# Swapping residues in an antibody against an acyl carrier protein

The target is an acyl carrier protein from Kaistia: MNPFNRSGNIELARSVIAAALELPTEGVPADGTIETVPGWDSIGHVRIILAIETHRGERLPPEEMLRAIDVPSVAELLG

The starting antibody Fv, numbered sequentially along each chain: VH: EVKLEESGGGLVQPGGSMKLSCAASGFDLHLYAMDWVRQSPEKGLEWVAEIKPKKKGGAIHYAESVKGRFTVSRDDSKSSVYLQMNSLRAEDTGIYYCSGLLFIYWGQGTLVTVSA VL: QVVLTQSPGIMSASPGEKVTITCSASSSVPGLYWFQQKPGTSPKLWIYSTSNLLSGVPARFRGSGSGTSYSLTISRMEAEDAATYYCQQQSSTSRTFGGGTKLEIK

Computed backbone of the complex, before any changes:
């Protein structure tokens, strides 16, 4: 995690989720969730997890995969 | 401490009915699609059904081998998923698992035996 | 519906041998999942989205493939790798498992 970029990671998280779900970034609000963002199904969830792992350079354990359910949580995981 | 626990299996005659339950804890069931998967020595692992979150439309999909005979449902307030099995056949015999969270978590399974 | 055909159905390998298990799809799939199962236990997700090892899976495992042709490889067989391996595809409306490959230690 990069502690100097935690709050700035919201825009990165929006971008990561949008790319994974093949949406424009405008389709992923800062308060977007697995329930509210279109296309965030099981396949979309895998793509978001892969994008986080690529960014961090490491595999996420299952409990962190469970946390990737909204923009703020993805932002934390990207850190 | 995610936990899935199936129950309701047992012995049933051909043509009979049985309802399985899957109790979930340690995560918010309402956010995730859940699946039933069965296993027999003859066929190995065989997907049975999926039920998607209600807020994503609640779509339900079945394997062709069970369509019209099985019904999956969910009660998110009880953190549970159910499988109603009707018109059971010998080929439905197997261990039935519920699975969730991208098939990362599985229950221990419940044995269903369809035998005269 | 996509049919997955695994090969071989059963195989044995000595410790240290390279093992390759294949999974062929009847039509192109975006990626494949692999499960490991030992007797008396539930299946375990082992490899997701073709090539990604679940956290805790030994680095000697590798998944690869695209389109209709996929494989799971163990660079050096170990006794603990003896298990049945299943491939699986996932779509928005269905899942399909392969018939399984029973891997035994010699």
């Amino acid at each position: 995690m990069n502690p100097f970029n935690r709050s700035g990671n919201i825009e990165l998280a929006r971008s990561v989720i949008a790319a994974a779900l093949e949406l424009p970034t405008e389709g992923v609000p800062a308060d977007g969730t697995i329930e509210t963002v279109p296309g965030w199904d099981s396949i979309g969830h895998v793509r978001i997890i892969l994008a986080i792992e690529t960014h961090r350079g490491e595999r996420l354990p299952p409990e962190e995969m469970l946390r990737a359910i909204d923009v703020p949580s993805v932002a934390e995981l990207l850190g | 401490e995610v936990k899935l626990e199936e129950s309701g299996g047992g012995l049933v005659q051909p043509g009979g009915s049985m309802k399985l339950s899957c109790a979930a804890s340690g995560f918010d069931l309402h956010l995730y699609a859940m699946d039933w998967v069965r296993q027999s020595p003859e066929k190995g692992l065989e997907w049975v059904a999926e039920i998607k979150p209600k807020k994503k439309g609640g779509a339900i999909h079945y394997a062709e081998s069970v369509k019209g005979r099985f019904t999956v449902s969910r009660d998110d307030s009880k953190s549970s998923v159910y499988l109603q099995m009707n018109s059971l056949r010998a080929e439905d015999t197997g261990i039935y698992y519920c699975s969730g969270l991208l098939f990362i978590y599985w229950g221990q399974g419940t044995l269903v035996t369809v035998s005269a | 519906q996509v049919v997955l055909t695994q090969s071989p159905g059963i195989m044995s390998a000595s410790p240290g041998e390279k093992v390759t298990i294949t999974c062929s799809a009847s039509s192109s799939v975006p990626g494949l999942y692999w499960f490991q199962q030992k007797p008396g236990t539930s299946p375990k997700l082992w490899i997701y989205s073709t090539s990604n090892l679940l956290s805790g899976v030994p680095a000697r495992f590798r998944g690869s493939g695209s389109g209709t042709s996929y494989s799971l490889t163990i660079s050096r067989m170990e006794a603990e790798d003896a298990a049945t391996y299943y491939c699986q595809q996932q779509s928005s409306t269905s899942r399909t498992f392969g018939g399984g490959t029973k891997l035994e230690i010699k």

Every structure and outcome here is a computational prediction, and none comes from an experiment.

1. Q: How does heavy L31H/K56N with light N52W fare? On the target, L31 packs against I34, E35 and I69, K56 hydrogen-bonds to the I34 and V37 backbone, and N52 touches L50 and hydrogen-bonds to R59. A: It ranks far lower than the start. With no reliable pose, no single swap can be blamed.

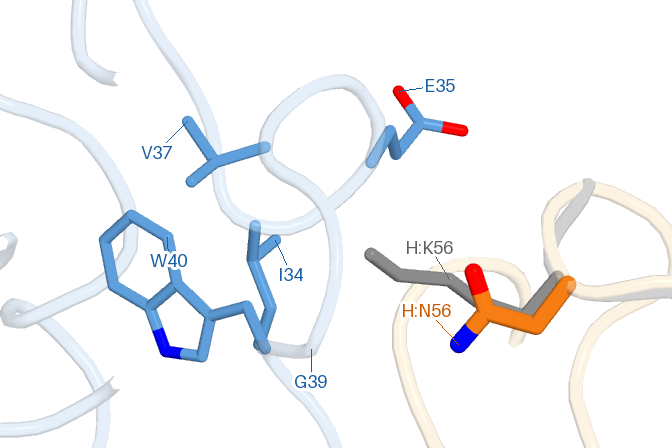
Heavy K56N, overlaid on the earlier pose near target I34, E35 and V37, with the old side chain gray, the new orange and the target blue. Throughout, dashed lines are the polar contacts of just the one model drawn; a bond that most other predictions lack is treated as absent in the text.

2. Q: What about heavy Y105D with light Y48W/R95D? Y105 rests on target P62, R95 grazes target S42, and Y48 covers target L50 and M65 while hydrogen-bonding to E53. A: This candidate also ranks far lower, its placement uncertain. Tryptophan may be a poor substitute for tyrosine's ring and hydroxyl.

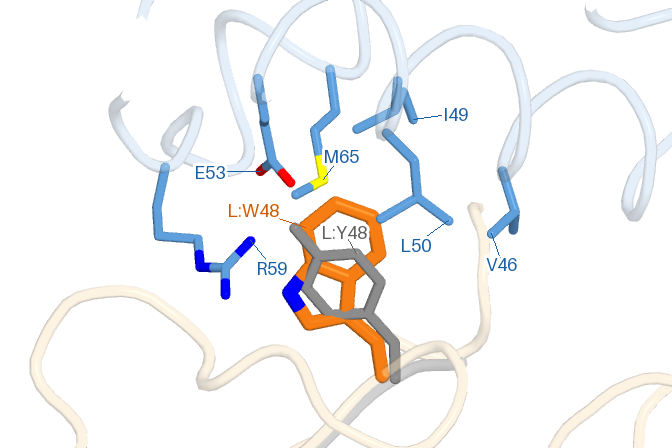
Light Y48W, overlaid on the earlier pose near target L50, E53 and M65.

3. Q: What does heavy Y105Q with light Y33F/N52H do? Y33 skims target V46, while Y105 and N52 meet target P62 and L50/R59 respectively. A: It ranks about level and is not kept. Q105 lets go and H52 retains only L50, but heavy I104 reaches target M65 and light L53 and L54 reach R59, perhaps compensating.

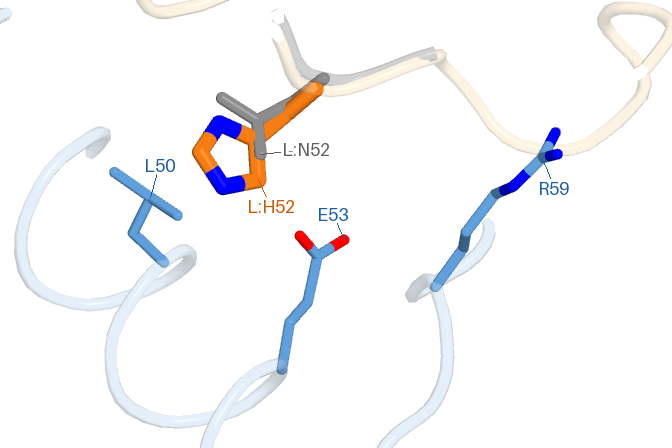
Light N52H beside target L50, E53 and R59.

4. Q: Heavy L101 lies on target L66, heavy L102 on target S42, H45 and V46, and light L32 makes no lasting contact. What follows heavy L101T/L102N with light L32I? A: A lower rank. T101 keeps L66, while N102 hydrogen-bonds to S42 but loses H45. That bond may not repay the lost hydrophobic packing.

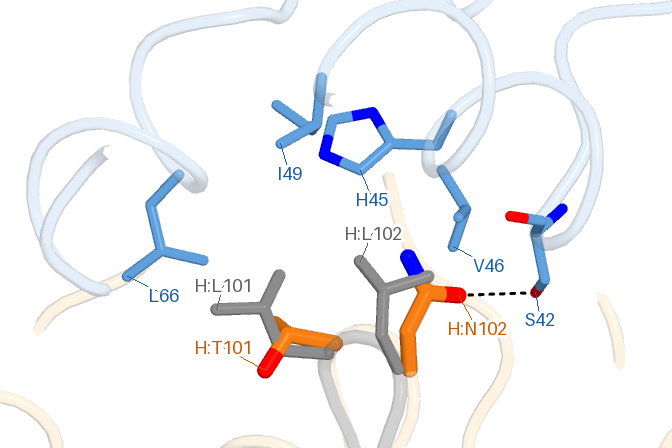
Heavy L101T/L102N near target S42, H45, V46 and L66.

5. Q: How about heavy Y32Q/K55G with light R95Y? Y32 packs on target L66 and hydrogen-bonds to its backbone, K55 forms a salt bridge with target E35, and R95 brushes target S42. A: The candidate ranks far lower, without a dependable pose. Losing the ring against L66 is one possible cause.

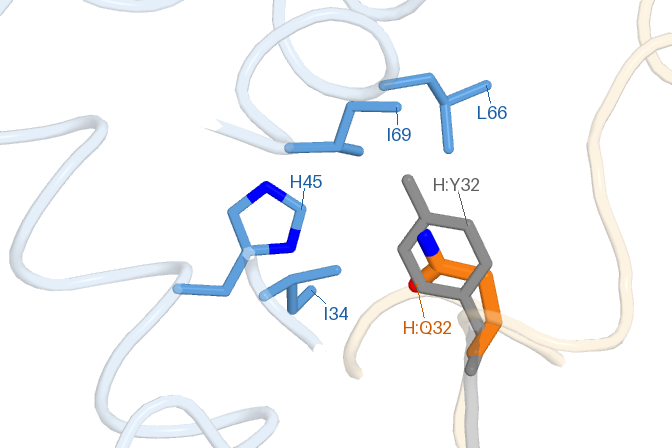
Heavy Y32Q near target H45, L66 and I69.

6. Q: Where does heavy L102P/Y105M with light S55G land? The old residues touch the target at S42/H45/V46, P62 and P61 respectively. A: It ranks lower, and its pose is unresolved. Proline may distort the heavy chain's third binding loop, CDR-H3.

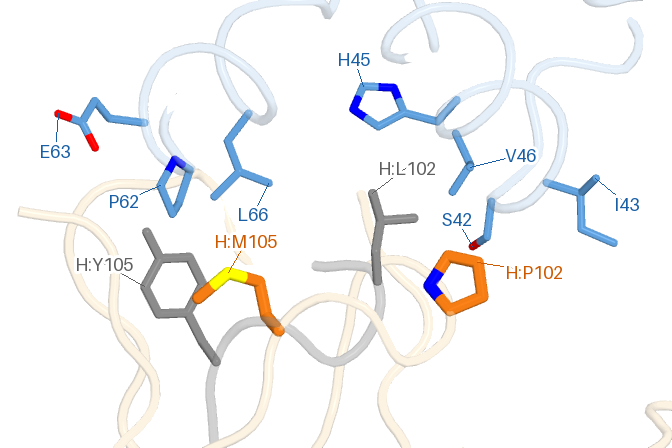
Heavy L102P/Y105M near target H45, V46 and P62.

7. Q: And heavy K56N/L102S with light N52W? K56 bonds to the target backbone, L102 covers target H45 and V46, and N52 meets target L50 and R59. A: Far lower is where it ranks, with no trustworthy pose. Serine probably offers too little hydrophobic surface, though K56N and N52W also featured in candidate 1.

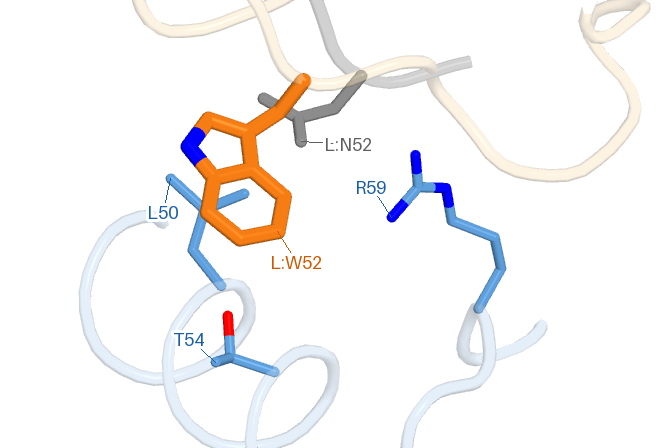
Light N52W near target L50, T54 and R59.

8. Q: What comes of heavy K56W with light N52E/Q90I? K56 holds the backbone of target I34 and V37, N52 bonds to target R59, and Q90 has no regular partner. A: It ranks far lower and finds no settled position. Tryptophan may be too bulky beside that target loop.

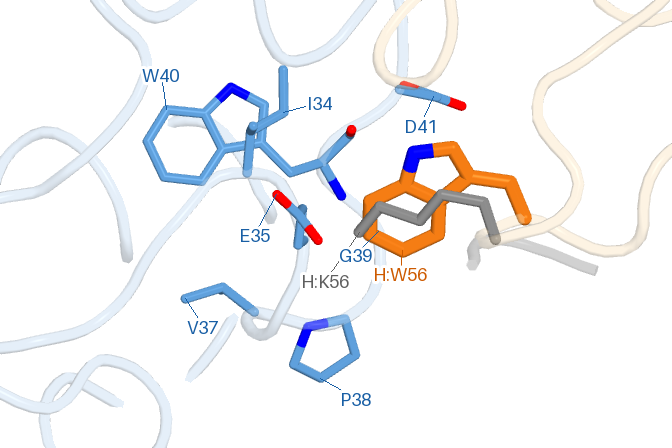
Heavy K56W near target I34, E35, V37 and W40.

9. Q: Heavy H30 only brushes target E35, light S49 target V46 and L50, and light L54 target M65. Does heavy H30K with light S49A/L54N matter? A: The candidate ranks lower. Those contacts stay faint, and heavy K55 loses its salt bridge to E35, though the contacts offer no firm explanation.

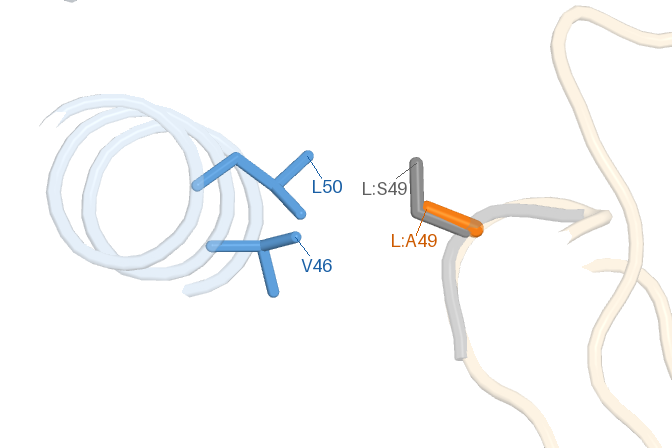
Light S49A beside target V46 and L50.

10. Q: What happens with heavy K55A/L102Y and light P30E? K55 pairs with target E35, L102 sits on target S42, H45 and V46, and P30 has no steady contact. A: This ranks higher and becomes the best design so far. Y102 keeps leucine's contacts and hydrogen-bonds to H45, E30 forms a salt bridge with target R47, and heavy F27 reaches target L66. A55 still touches E35, so that salt bridge seems dispensable. The larger ring and new charge pair may both help.

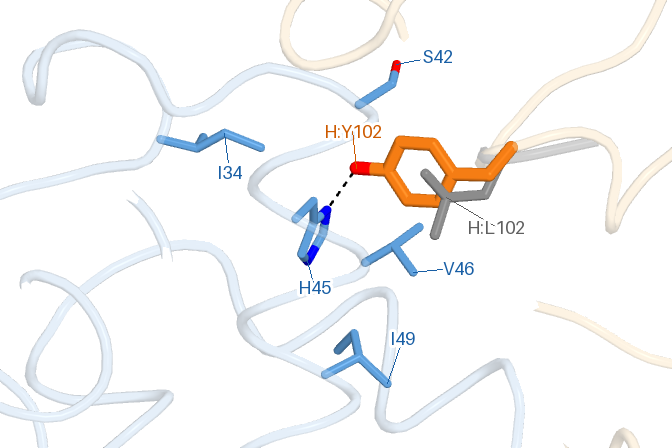
Heavy L102Y near target S42, H45, V46 and I49.

11. Q: Building on candidate 10, how does heavy F27E with light N52E/L53Q do? F27 packs on target L66, N52 on target L50, and L53 grazes target R59. A: It ranks far lower. E52 gains a salt bridge to R59 but sits near the like charge of target E53, while E27 presses a charge against L66. Those mismatches probably outweigh the new polar contacts.

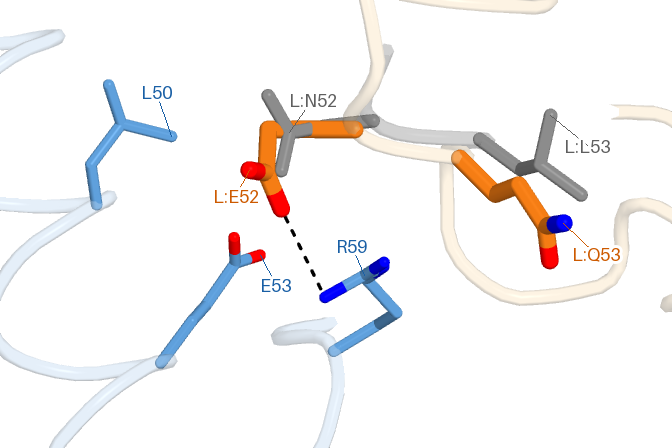
Light N52E/L53Q beside target L50, E53 and R59.

12. Q: What about heavy Y32F/K56N/I104V? On the target, Y32 packs and hydrogen-bonds at L66, K56 touches W40 and bonds to the I34 and V37 backbone, and I104 meets P62. A: It ranks higher, and all three swaps carry forward. F32 packs on target H45 and L66, N56 bonds to the W40 backbone and touches D41, and V104 keeps P62. The ring at 32 seems to matter more than its hydroxyl, and K56N alone is unlikely to explain candidates 1 and 7.

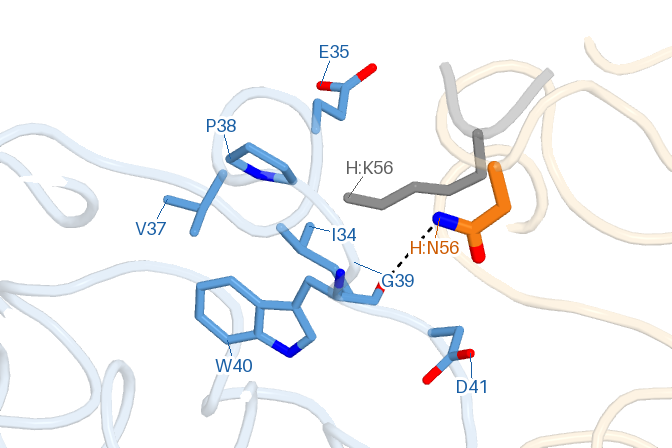
Heavy K56N near target E35, W40 and D41.

13. Q: How does heavy L101P/Y105R with light N52S compare with candidate 12? L101 touches target L66, Y105 target P62 and L66, and N52 target L50 and R59. A: It ranks far lower. R105 trades its packing for a salt bridge with target E63, S52 hardly reaches L50, and heavy Y102 slips off target V46. Disrupted hydrophobic packing is a likely cost.

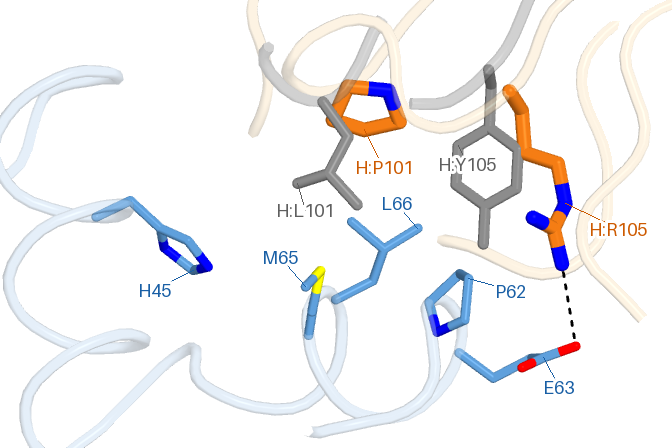
Heavy L101P/Y105R near target P62, E63 and L66.

14. Q: And heavy L31W/Y102R/Y105I? The old residues cover the target at I34/E35/I69, H45/V46 and P62/L66 respectively. A: The rank is far lower, and no clear pose emerges. Arginine may be ill suited to the largely nonpolar surface around V46.

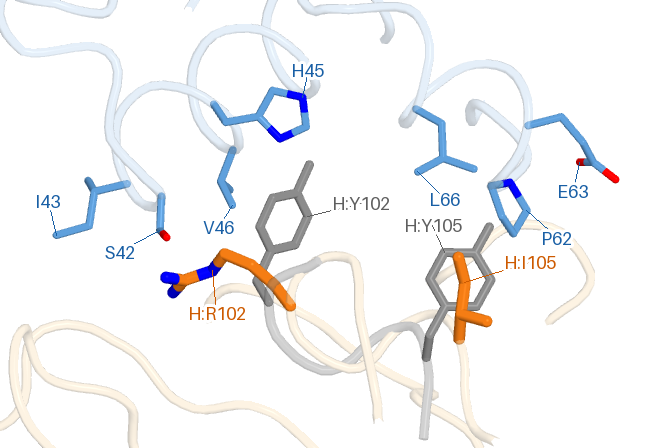
Heavy Y102R/Y105I near target H45, V46, P62 and L66.

15. Q: What does heavy Y102F with light S55P/S92D bring? Y102 lies on target H45 and V46, S55 on target P61, and S92 skims target I43. A: It ranks higher and takes over as the best design so far. F102 packs against target V46, I49 and M65, and P55 against R59. Shedding the hydroxyl may let the ring settle among nonpolar residues. D92 sits near the like charge of target D41, so it may just be tolerated.

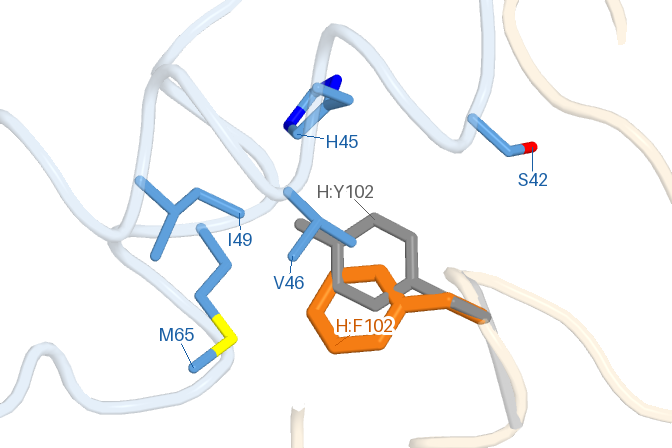
Heavy Y102F near target V46, I49 and M65.

16. Q: Starting from candidate 15, what about heavy F32M/L101F with light P55Q? F32 and L101 both press on target L66, and P55 on target R59. A: This ranks far lower, with an uncertain pose. Both heavy swaps stay hydrophobic, so shape may matter around L66.

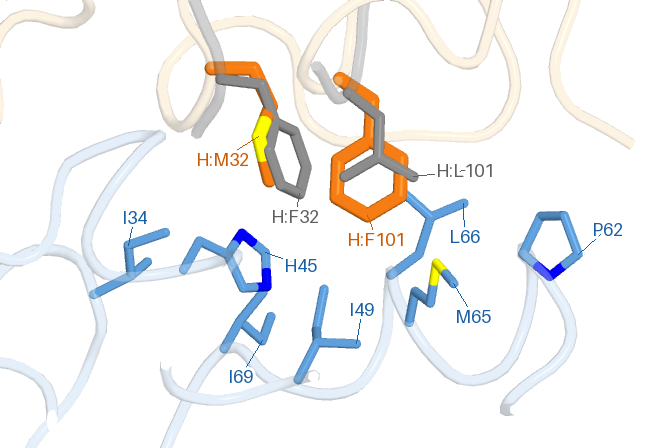
Heavy F32M/L101F near target I49, M65 and L66.

17. Q: How does heavy H30S/L101I with light N52W fare? H30 grazes target E35, L101 contacts target L66, and N52 meets target L50 and R59. A: It ranks far lower and cannot be placed reliably. Every candidate carrying N52W does likewise, suggesting crowding, though that swap never appears alone.

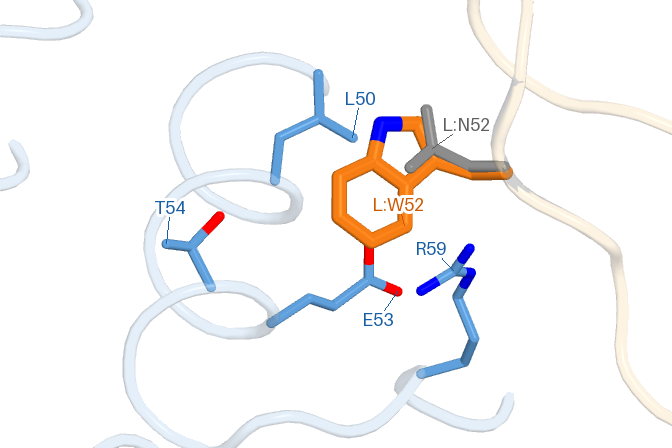
Light N52W, overlaid on the earlier pose near target L50, E53 and R59.

Candidate 15 is the best overall, ranking far higher than the start with a confidently predicted interface. It carries heavy Y32F/K55A/K56N/L102F/I104V and light P30E/S55P/S92D.

Its sequence is: VH: EVKLEESGGGLVQPGGSMKLSCAASGFDLHLFAMDWVRQSPEKGLEWVAEIKPKANGGAIHYAESVKGRFTVSRDDSKSSVYLQMNSLRAEDTGIYYCSGLFFVYWGQGTLVTVSA VL: QVVLTQSPGIMSASPGEKVTITCSASSSVEGLYWFQQKPGTSPKLWIYSTSNLLPGVPARFRGSGSGTSYSLTISRMEAEDAATYYCQQQSDTSRTFGGGTKLEIK

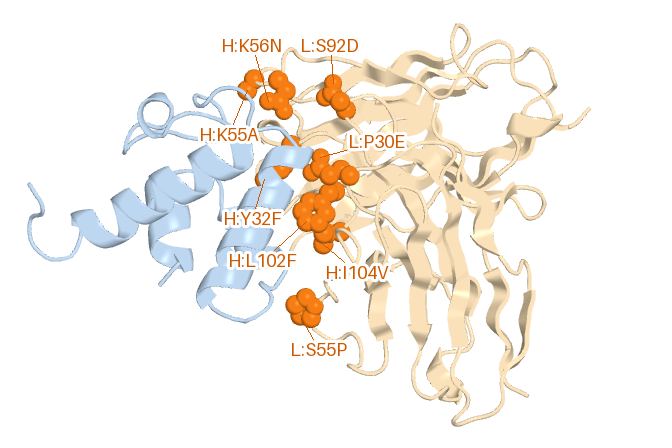
The final complex, with the target pale blue, the binder pale orange and changed side chains as orange spheres.

What does this target want? The swaps came in groups, so each preference is an inference. The predictions favor hydrophobic coverage of its helices: an aromatic ring at heavy 102 against target V46, I49 and M65, and heavy F27, F32 and L101 around target L66. Heavy V104 and Y105 cover target P62, while heavy L31 covers target I34 and I69.

They also favor a few well-placed polar contacts: light Y48 bonding to target E53 while packing on L50 and M65, light E30 pairing with target R47, and heavy N56 bonding to the target's W40 backbone.

They disfavor tryptophan or glutamate at light 52, small polar residues, proline or arginine at heavy 102, and replacing heavy L101 or the ring at heavy 32. Above all, they favor keeping hydrophobic packing over trading it for a salt bridge.